Interviewer: How does the starting design, a 74-residue minibinder, sit on its target, a bacterial HpcH/HpaI aldolase/citrate lyase domain-containing protein?

Target: MLTSSLKQRMKDGEVLDGRHIPIMTEPEKIRSILDEGSFDFIATDSQHDPFNEERLFHFCRLTDEYEADVIFRIKHTEQAYLIGNMLDLGPTGIEVPQVELETTVDTAINAFYYPQFGKRSWGGASRPVSEHHRGRLDYSQWWKENGILWIQVESINSVTNARKLAKSGVDCVSFGPADLSFSLECYPNHFLKTVEDCVQHVAEQLNDTGVAVCMRGVPPEDKDLYVEMGTTVFINYQ

Starting design: MPAIFTEEQLDRFAREHPPRPLPGPPTETEKRVRRVFRRRLRRVGRDPDAEDDLELVEAYVSPYIRGMEELERR

The two are predicted to dock like this:
């Protein structure tokens, strides 16, 4: 491959465009989208979309034919302990929804990374890239350098705590704009008034950390404004 | 799709958060927040240099910076 890993590009602050593809999309449609190739990664979801593990496995085998990275949002915050099981099915990375607590991030980190950094169990199932590694120790080090862990903040409390939540091992903080709006409506006198205020606030907290900030559903005409706010990772829906 | 601002939000800023001057010369964070807010206003068809909107910029920036500084002291 002629470029840096997605993780390194993200850490370097490169503006990256992801394409959302529902997990249950028909394979020929997936191939059609991948053939266009006008994006840096794929995002897919089990929190609000139909999902089963066999479909995730086959989805990732298909995307691997195109050497395309997949960020998979898990079904529920409380299932962070199952992250390693989902990673064995092939995604490049994980997004954990509705993160509020540092202990949730600790659980996610432990399930995401192999020893000695975390506690992910070695299952043997691996991405095609694993064929280029000399066993589990070599692969586990590669994984530490290439696997991508995101946390999603969706409340004023988690937005104002983002620096503490973005621990070593977290690569990106993203938002749930609708749920964050519900939170903002509960605190009308807070100095953060809009989702955009929250995005800039998180970016300011994280600007010296190497942790990227992601936004979803931004119209193309507004992208440069979000980049100025400090957002470099985008998930686009089509 | 997130809105940059609604007119209701802008009117609320002007009514409910009157400016208190920030002490001292502007920090780099204050400059960025101010610059971004001015761009957000232009995107919705406002002129941040017009007299009415200049006060709006000040009404927004001061509580934002004070809120951030309060959090940093914790």
């Amino acid at each position: 491959m002629l470029t840096s890993s997605l993780k390194q590009r993200m850490k370097d602050g490169e503006v990256l465009d992801g394409r959302h593809i529902p997990i249950m999309t028909e394979p020929e449609k997936i191939r059609s989208i991948l053939d266009e190739g006008s994006f840096d990664f794929i995002a897919t979801d089990s929190q609000h979309d139909p999902f089963n593990e066999e479909r995730l496995f086959h989805f990732c085998r298909l995307t691997d034919e195109y050497e395309a990275d997949v960020i998979f949002r898990i079904k529920h915050t409380e299932q962070a302990y199952l992250i390693g099981n989902m990673l064995d099915l092939g995604p490049t990375g994980i997004e954990v929804p509705q993160v509020e607590l540092e202990t949730t991030v600790d659980t996610a980190i432990n399930a995401f990374y192999y020893p000695q950094f975390g506690k992910r169990s070695w299952g043997g199932a691996s991405r095609p890239v694993s064929e280029h590694h000399r066993g589990r120790l070599d692969y586990s080090q590669w994984w530490k350098e290439n696997g991508i862990l995101w946390i999603q903040v969706e409340s004023i409390n988690s937005v104002t705590n983002a620096r503490k939540l973005a621990k070593s091992g977290v690569d990106c903080v993203s938002f749930g704009p609708a749920d964050l709006s519900f939170s903002l409506e509960c605190y009308p006198n807070h100095f953060l008034k809009t989702v955009e205020d929250c995005v800039q606030h998180v970016a300011e907290q994280l600007n010296d950390t190497g942790v990227a900030v992601c936004m979803r559903g931004v119209p193309p005409e507004d992208k440069d404004l979000y980049v100025e706010m400090g957002t470099t990772v985008f998930i686009n829906y089509q | 799709m997130p809105a940059i601002f609604t007119e209701e939000q802008l009117d609320r800023f002007a009514r409910e958060h009157p400016p208190r001057p920030l002490p001292g010369p502007p920090t780099e964070t204050e400059k960025r927040v101010r610059r971004v807010f001015r761009r957000r206003l232009r995107r919705v068809g406002r002129d941040p240099d017009a007299e009415d909107d200049l006060e709006l910029v000040e009404a927004y920036v001061s509580p934002y910076i004070r809120g951030m500084e309060e959090l940093e002291r914790r």

Designer: Mainly through its second and third helices. Helix 2 sets arginines against the target's acidic Asp197, Glu204, Asp222, Asp224 and Glu228. Helix 3 lays tyrosines and hydrophobic side chains around target Phe191, Leu192 and Asp197, while helix 1 meets target Lys193. Every structure and effect here comes from a computed prediction of the interface, not a measurement. Each step modifies the best design so far, the template.

Interviewer: Is binding preserved, improved or reduced following Ile4Arg + Arg39Lys?

Designer: Improved, in the prediction, so both changes enter the template. In the binder's opening loop, Ile4 rests on target Leu225, whereas Arg4 grazes Glu196, Glu221 and Asp222, where a positive charge plausibly fits. On helix 2, Lys39 keeps the salt bridge to target Glu228 but gives up Asp224 and Leu225. Binder Glu16 also gains a bridge to target Lys193. Neither change can be credited alone.

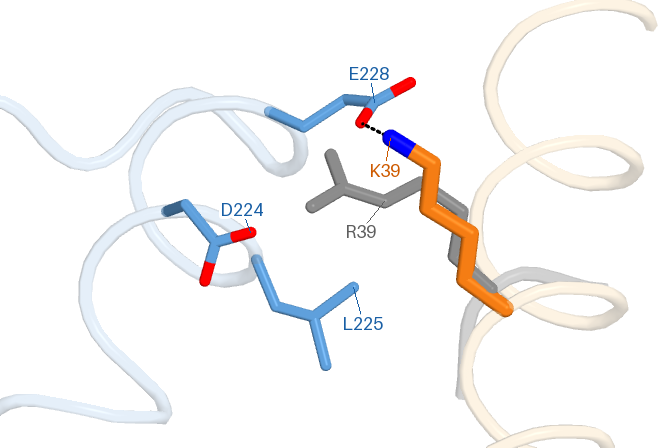
Arg39Lys beside target Asp224, Leu225 and Glu228, with the old side chain gray, the new one orange and target residues blue. In every panel, a dashed line is a polar contact in that particular model; the discussion ignores those that don't recur across predictions.

Interviewer: How does Arg40Ile + Leu71Val look for binding?

Designer: Poor; predicted binding deteriorates sharply, and the template stays. Arg40, on helix 2, hydrogen-bonds to target Thr194 and pairs with Asp197, neither of which isoleucine's side chain can do. Valine shortens a helix 3 residue lying against target Thr160 and Phe191. The variant has no reliable placement, so either explanation is an inference.

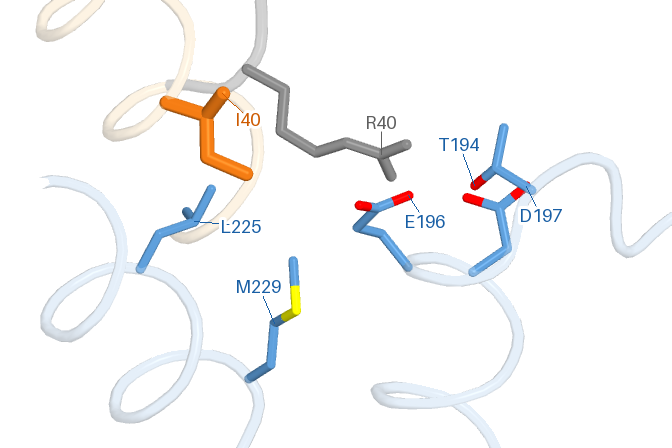
Arg40Ile overlaid on the template's pose, near target Thr194, Glu196 and Asp197.

Interviewer: Following Phe13Tyr + Tyr64Gln, how does the binder compare with the template?

Designer: It is predicted to bind far worse, with no dependable pose. Phe13, on helix 1, leans on target Lys193. Tyr64, on helix 3, covers target Leu192 and Asp197 and hydrogen-bonds to the target's backbone. Losing that ring looks more disruptive than adding a hydroxyl at 13, but this step doesn't separate them.

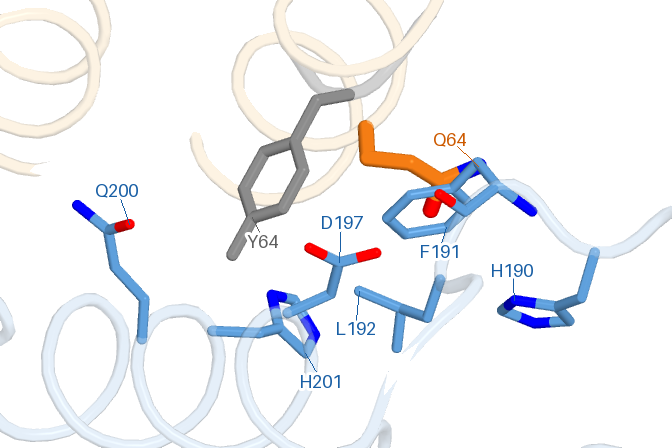
Tyr64Gln overlaid on the template's pose, near target Leu192, Asp197 and His201.

Interviewer: Say what Ala3Lys + Tyr60Leu does to the interaction.

Designer: It greatly loosens the modelled interaction, leaving the pose uncertain. Tyr60, on helix 3, both touches and hydrogen-bonds to target Asp197, and leucine lacks the hydroxyl for that bond. In the opening loop, Ala3 sits against target Asp222, where lysine's charge should suit but its length might not.

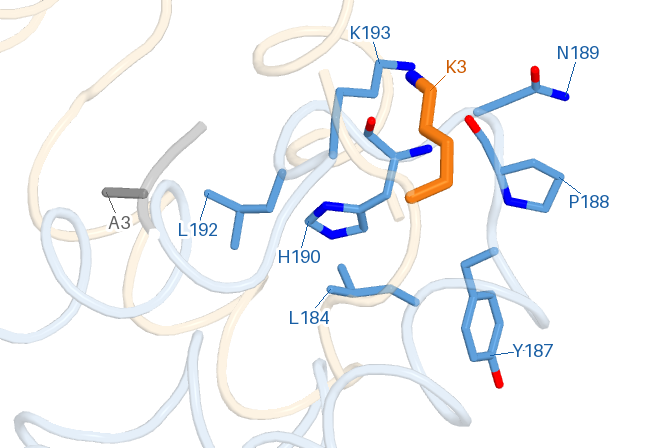
Ala3Lys overlaid on the template's pose, with target Tyr187, Pro188 and Lys193.

Interviewer: Does Gly67Ser + Met68Leu do anything to binding at all?

Designer: Yes, it greatly strengthens predicted binding, and this becomes the template. Both positions are on helix 3. Gly67 only brushes target Phe191, while serine settles against it and hydrogen-bonds to His201. Leu68 keeps methionine's contacts with target His201 and Glu204. The small hydroxyl side chain may fill a gap, though leucine could contribute too.

Elsewhere, binder Gln9 gains a hydrogen bond to the backbone of target Lys193, and binder His17 and Val33 meet target Phe191 and Glu204, respectively. In exchange, binder Thr29, Arg40 and Leu71 lose their respective contacts with target Glu204, Leu225 and Phe191.

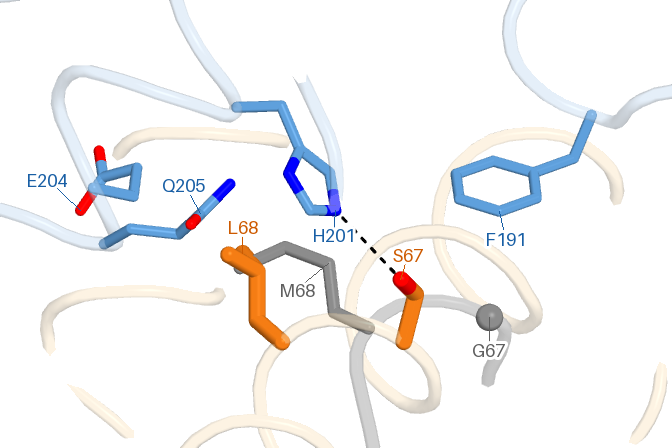
Gly67Ser + Met68Leu beside target Phe191, His201, Glu204 and Gln205.

Interviewer: Is binding preserved, improved or reduced after Arg12Glu + Glu51Pro?

Designer: Much reduced, by the prediction. Arg12, on helix 1, only skims target Pro188, and neither Glu12 nor either residue at 51 holds a lasting contact. Binder Gln9 loses its hydrogen bond, but the contacts hardly explain so large a drop. Proline may disturb helix 3, or a negative charge at 12 may be unwelcome.

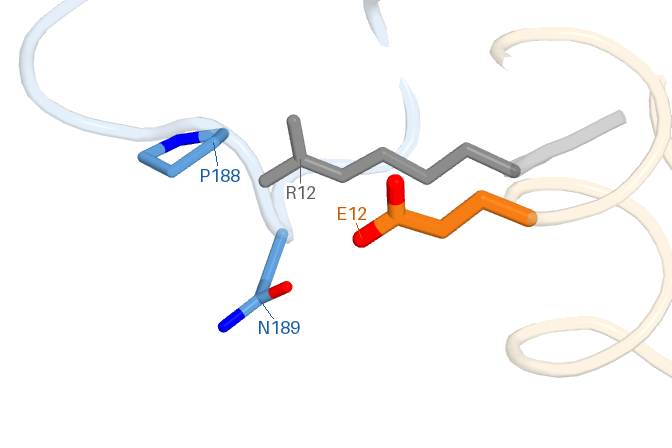
Arg12Glu near target Pro188 and Asn189.

Interviewer: How does Arg40Val + Ser67His look?

Designer: Poor; computed binding falls steeply, and the binder's position is unresolved. Valine cannot reproduce Arg40's hydrogen bond to target Thr194 or its salt bridges, now to both Glu196 and Asp197. Histidine may also crowd serine's spot beside target Phe191 and His201.

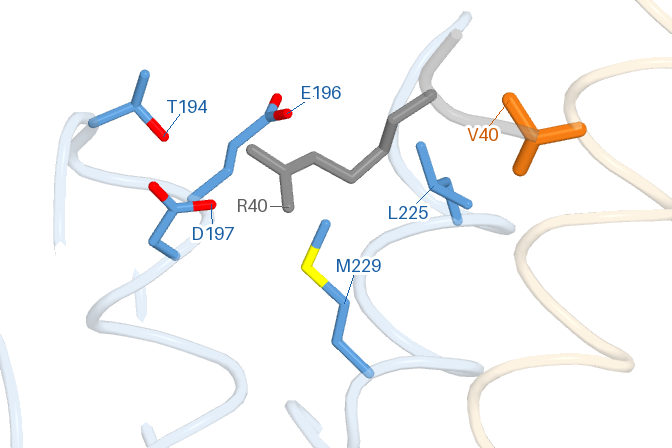
Arg40Val overlaid on the template's pose, near target Thr194, Glu196 and Asp197.

Interviewer: With Ala3Asp + Leu68Phe, how does the binder compare with the template?

Designer: It is expected to bind far worse, and no clear pose emerges. Binder Ala3 now lies against target Val195 and Glu196, so aspartate would bring like charges together. Phenylalanine may be too bulky for Leu68's place against target His201 and Glu204. Either could be responsible.

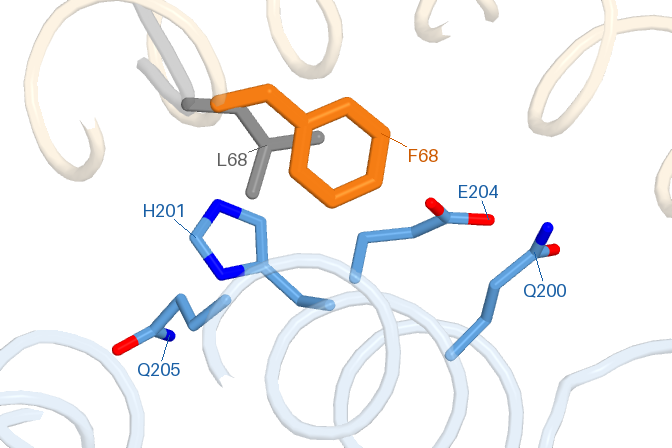
Leu68Phe overlaid on the template's pose, near target Gln200, His201 and Glu204.

Interviewer: Say what Leu68His alone does to the interaction.

Designer: It loosens the predicted interaction severely, with no trustworthy placement. This time position 68 is isolated. Leucine and methionine both fit against target His201 and Glu204, which suggests the site prefers a pliable nonpolar chain to a rigid, polar ring.

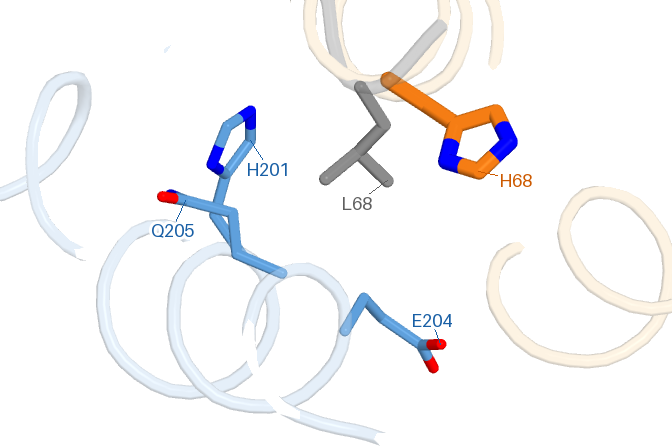
Leu68His overlaid on the template's pose, near target His201, Glu204 and Gln205.

Interviewer: Does Pro63Trp do anything to binding?

Designer: Yes, it greatly weakens it in the model. Pro63, on helix 3, rests on target Phe191. With tryptophan the binder shifts, and the new ring meets target Ser130 instead. Binder Gln9, Phe13 and Glu16 all lose hold of target Lys193. The original arrangement probably has no room for so large a side chain.

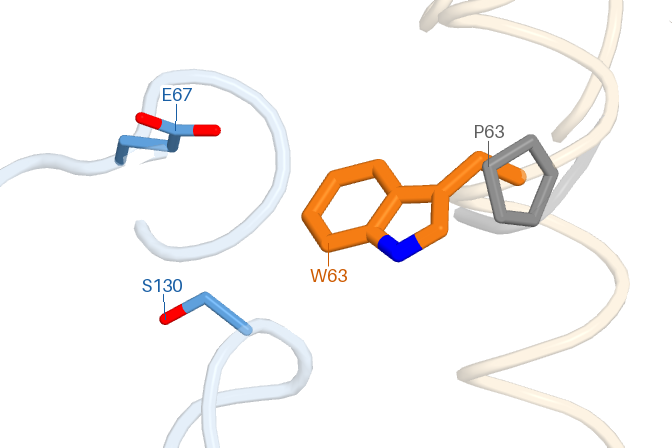
Pro63Trp near target Glu67 and Ser130, with the template overlaid on the new pose.

Interviewer: Is binding preserved, improved or reduced following Ser67Glu + Leu68Met?

Designer: Heavily reduced in the prediction, with the pose in doubt. Methionine occupies binder position 68 in earlier templates, so suspicion falls mainly on glutamate, though it isn't isolated. A long, charged side chain seems ill suited to serine's niche by target Phe191 and His201.

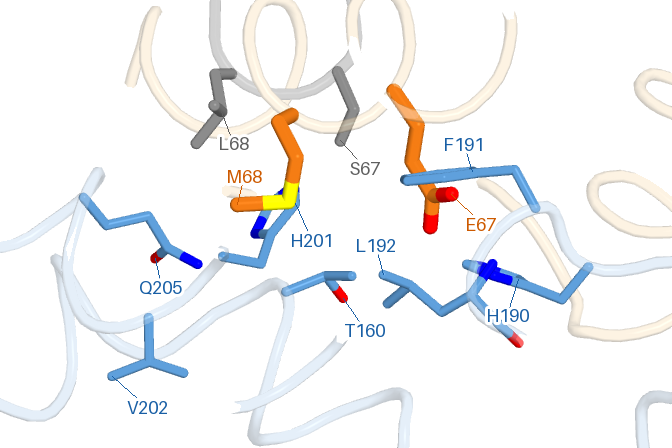
Ser67Glu + Leu68Met overlaid on the template's pose, near target Phe191, His201 and Gln205.

Interviewer: How does Tyr64Thr + Arg74Ser look for binding?

Designer: Poor; modelled binding is much worse, without a settled pose. Replacing the binder's terminal Arg74 removes a like charge near target Lys164, which ought to be harmless. Threonine is the likelier problem, being too short to span target Phe191, Leu192, Asp197 and His201 as Tyr64 does. That inference also fits the glutamine variant.

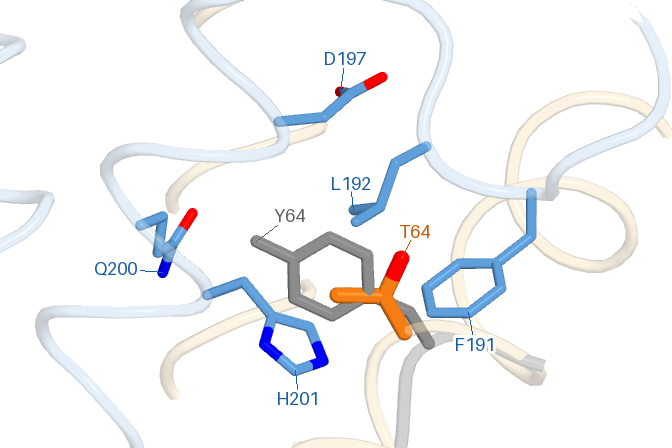
Tyr64Thr overlaid on the template's pose, near target Phe191, Leu192, Asp197 and His201.

Interviewer: Following Arg32Tyr + Ser67Tyr, how does the binder compare?

Designer: It is predicted to bind far worse than the template and cannot be placed reliably. Tyrosine at 32, on helix 2, cannot keep the salt bridge to target Glu204. At binder position 67 it may be too large, like histidine and glutamate, although each of those variants carries a second change, as this one does.

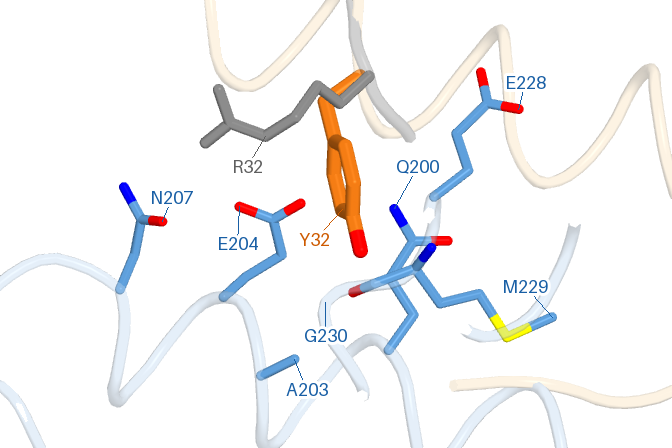
Arg32Tyr overlaid on the template's pose, near target Gln200, Glu204 and Asn207.

Interviewer: Say what Val33Leu does to the interaction.

Designer: It loosens the computed interaction drastically, and no convincing pose remains. Val33, on helix 2, touches target Glu204. That contact doesn't explain why one extra carbon costs so much; perhaps leucine's different shape upsets tight packing at the interface or within the binder.

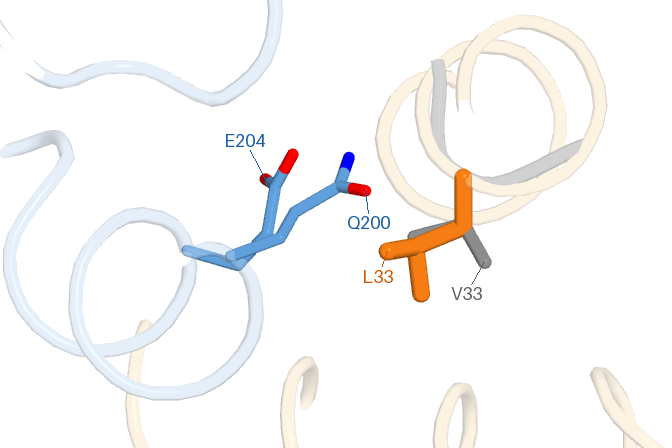
Val33Leu overlaid on the template's pose, near target Gln200 and Glu204.

Interviewer: Does Glu16Asn do anything at all?

Designer: Yes, it sharply weakens predicted binding and leaves the placement uncertain. Glu16, on helix 1, forms a salt bridge with target Lys193. Asparagine is shorter and uncharged, so the loss suggests that this pairing helps hold helix 1 against the target's loop.

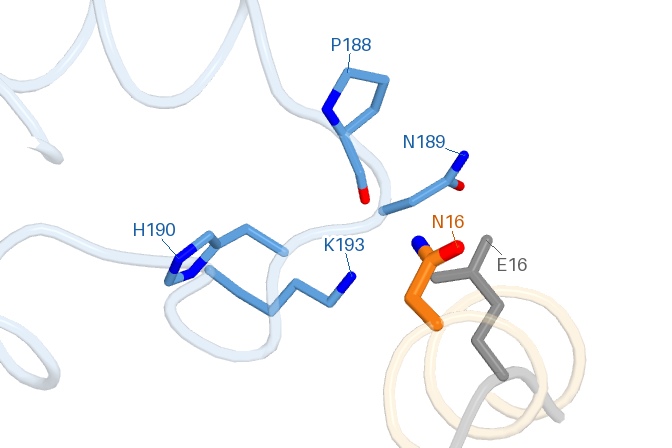
Glu16Asn overlaid on the template's pose, near target Asn189, His190 and Lys193.

Interviewer: Is binding preserved, improved or reduced following Arg12Asn?

Designer: Improved, as modelled, and the change is kept. Arg12's faint contact with target Pro188 disappears, and Asn12 finds no stable partner. Binder Phe5 gains contact with target Lys193, while binder Gln9 loses its backbone hydrogen bond there. These shifts don't clearly explain the gain. They do suggest that the drop with Arg12Glu + Glu51Pro comes from something other than losing the arginine or Gln9's bond.

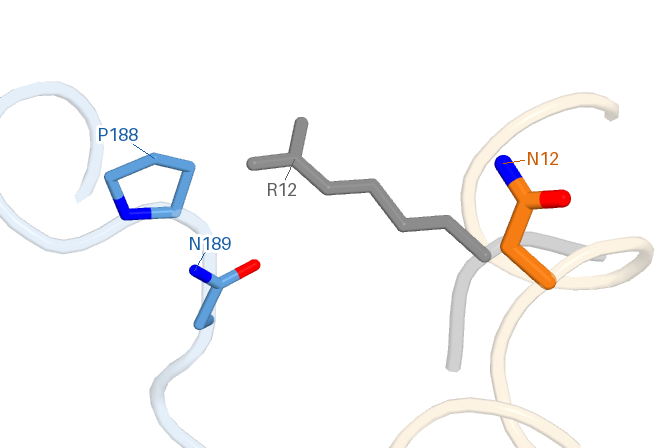
Arg12Asn near target Pro188 and Asn189.

Interviewer: Which design is best overall?

Designer: The one carrying Ile4Arg + Arg12Asn + Arg39Lys + Gly67Ser + Met68Leu. It is predicted to bind far better than the start, with a confidently modelled interface.

Final design: MPARFTEEQLDNFAREHPPRPLPGPPTETEKRVRRVFRKRLRRVGRDPDAEDDLELVEAYVSPYIRSLEELERR

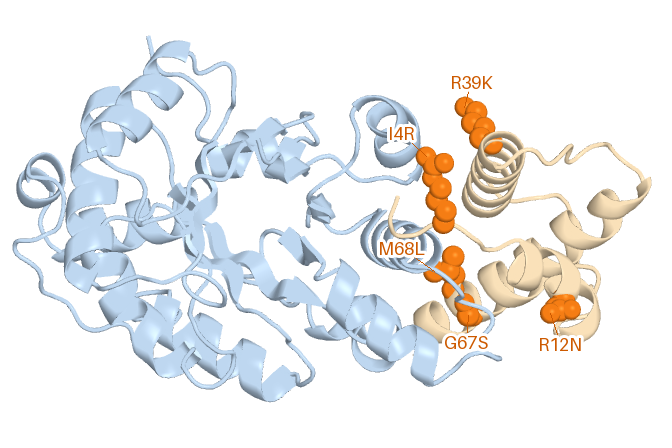
The final complex, with the target pale blue, the binder pale orange and side chains that differ from the start as orange spheres.

Interviewer: What does this target want from a binder?

Designer: The predictions favor positive charges facing its acidic helices. Binder Arg40 pairs with target Glu196 and Asp197, Arg32 with target Glu204, Arg35 and Lys39 with target Glu228, and Arg4 and Arg43 with target Asp222. The target's Lys193 takes the opposite charge, from binder Glu16, with packing from binder Phe5 and Phe13.

On helix 3, they favor tyrosines at 60 and 64 that pack and hydrogen-bond around target Asp197, compact Pro63 against target Phe191, a small hydrogen-bonding serine at 67 for target His201, and aliphatic leucine at 68. At the interface's edge, binder position 12 does better with asparagine than arginine.

Single changes argue against tryptophan at binder position 63, histidine at 68, leucine at 33 and asparagine at 16. Paired changes argue, less directly, against enlarging Ser67, making Arg40 hydrophobic or giving up either tyrosine.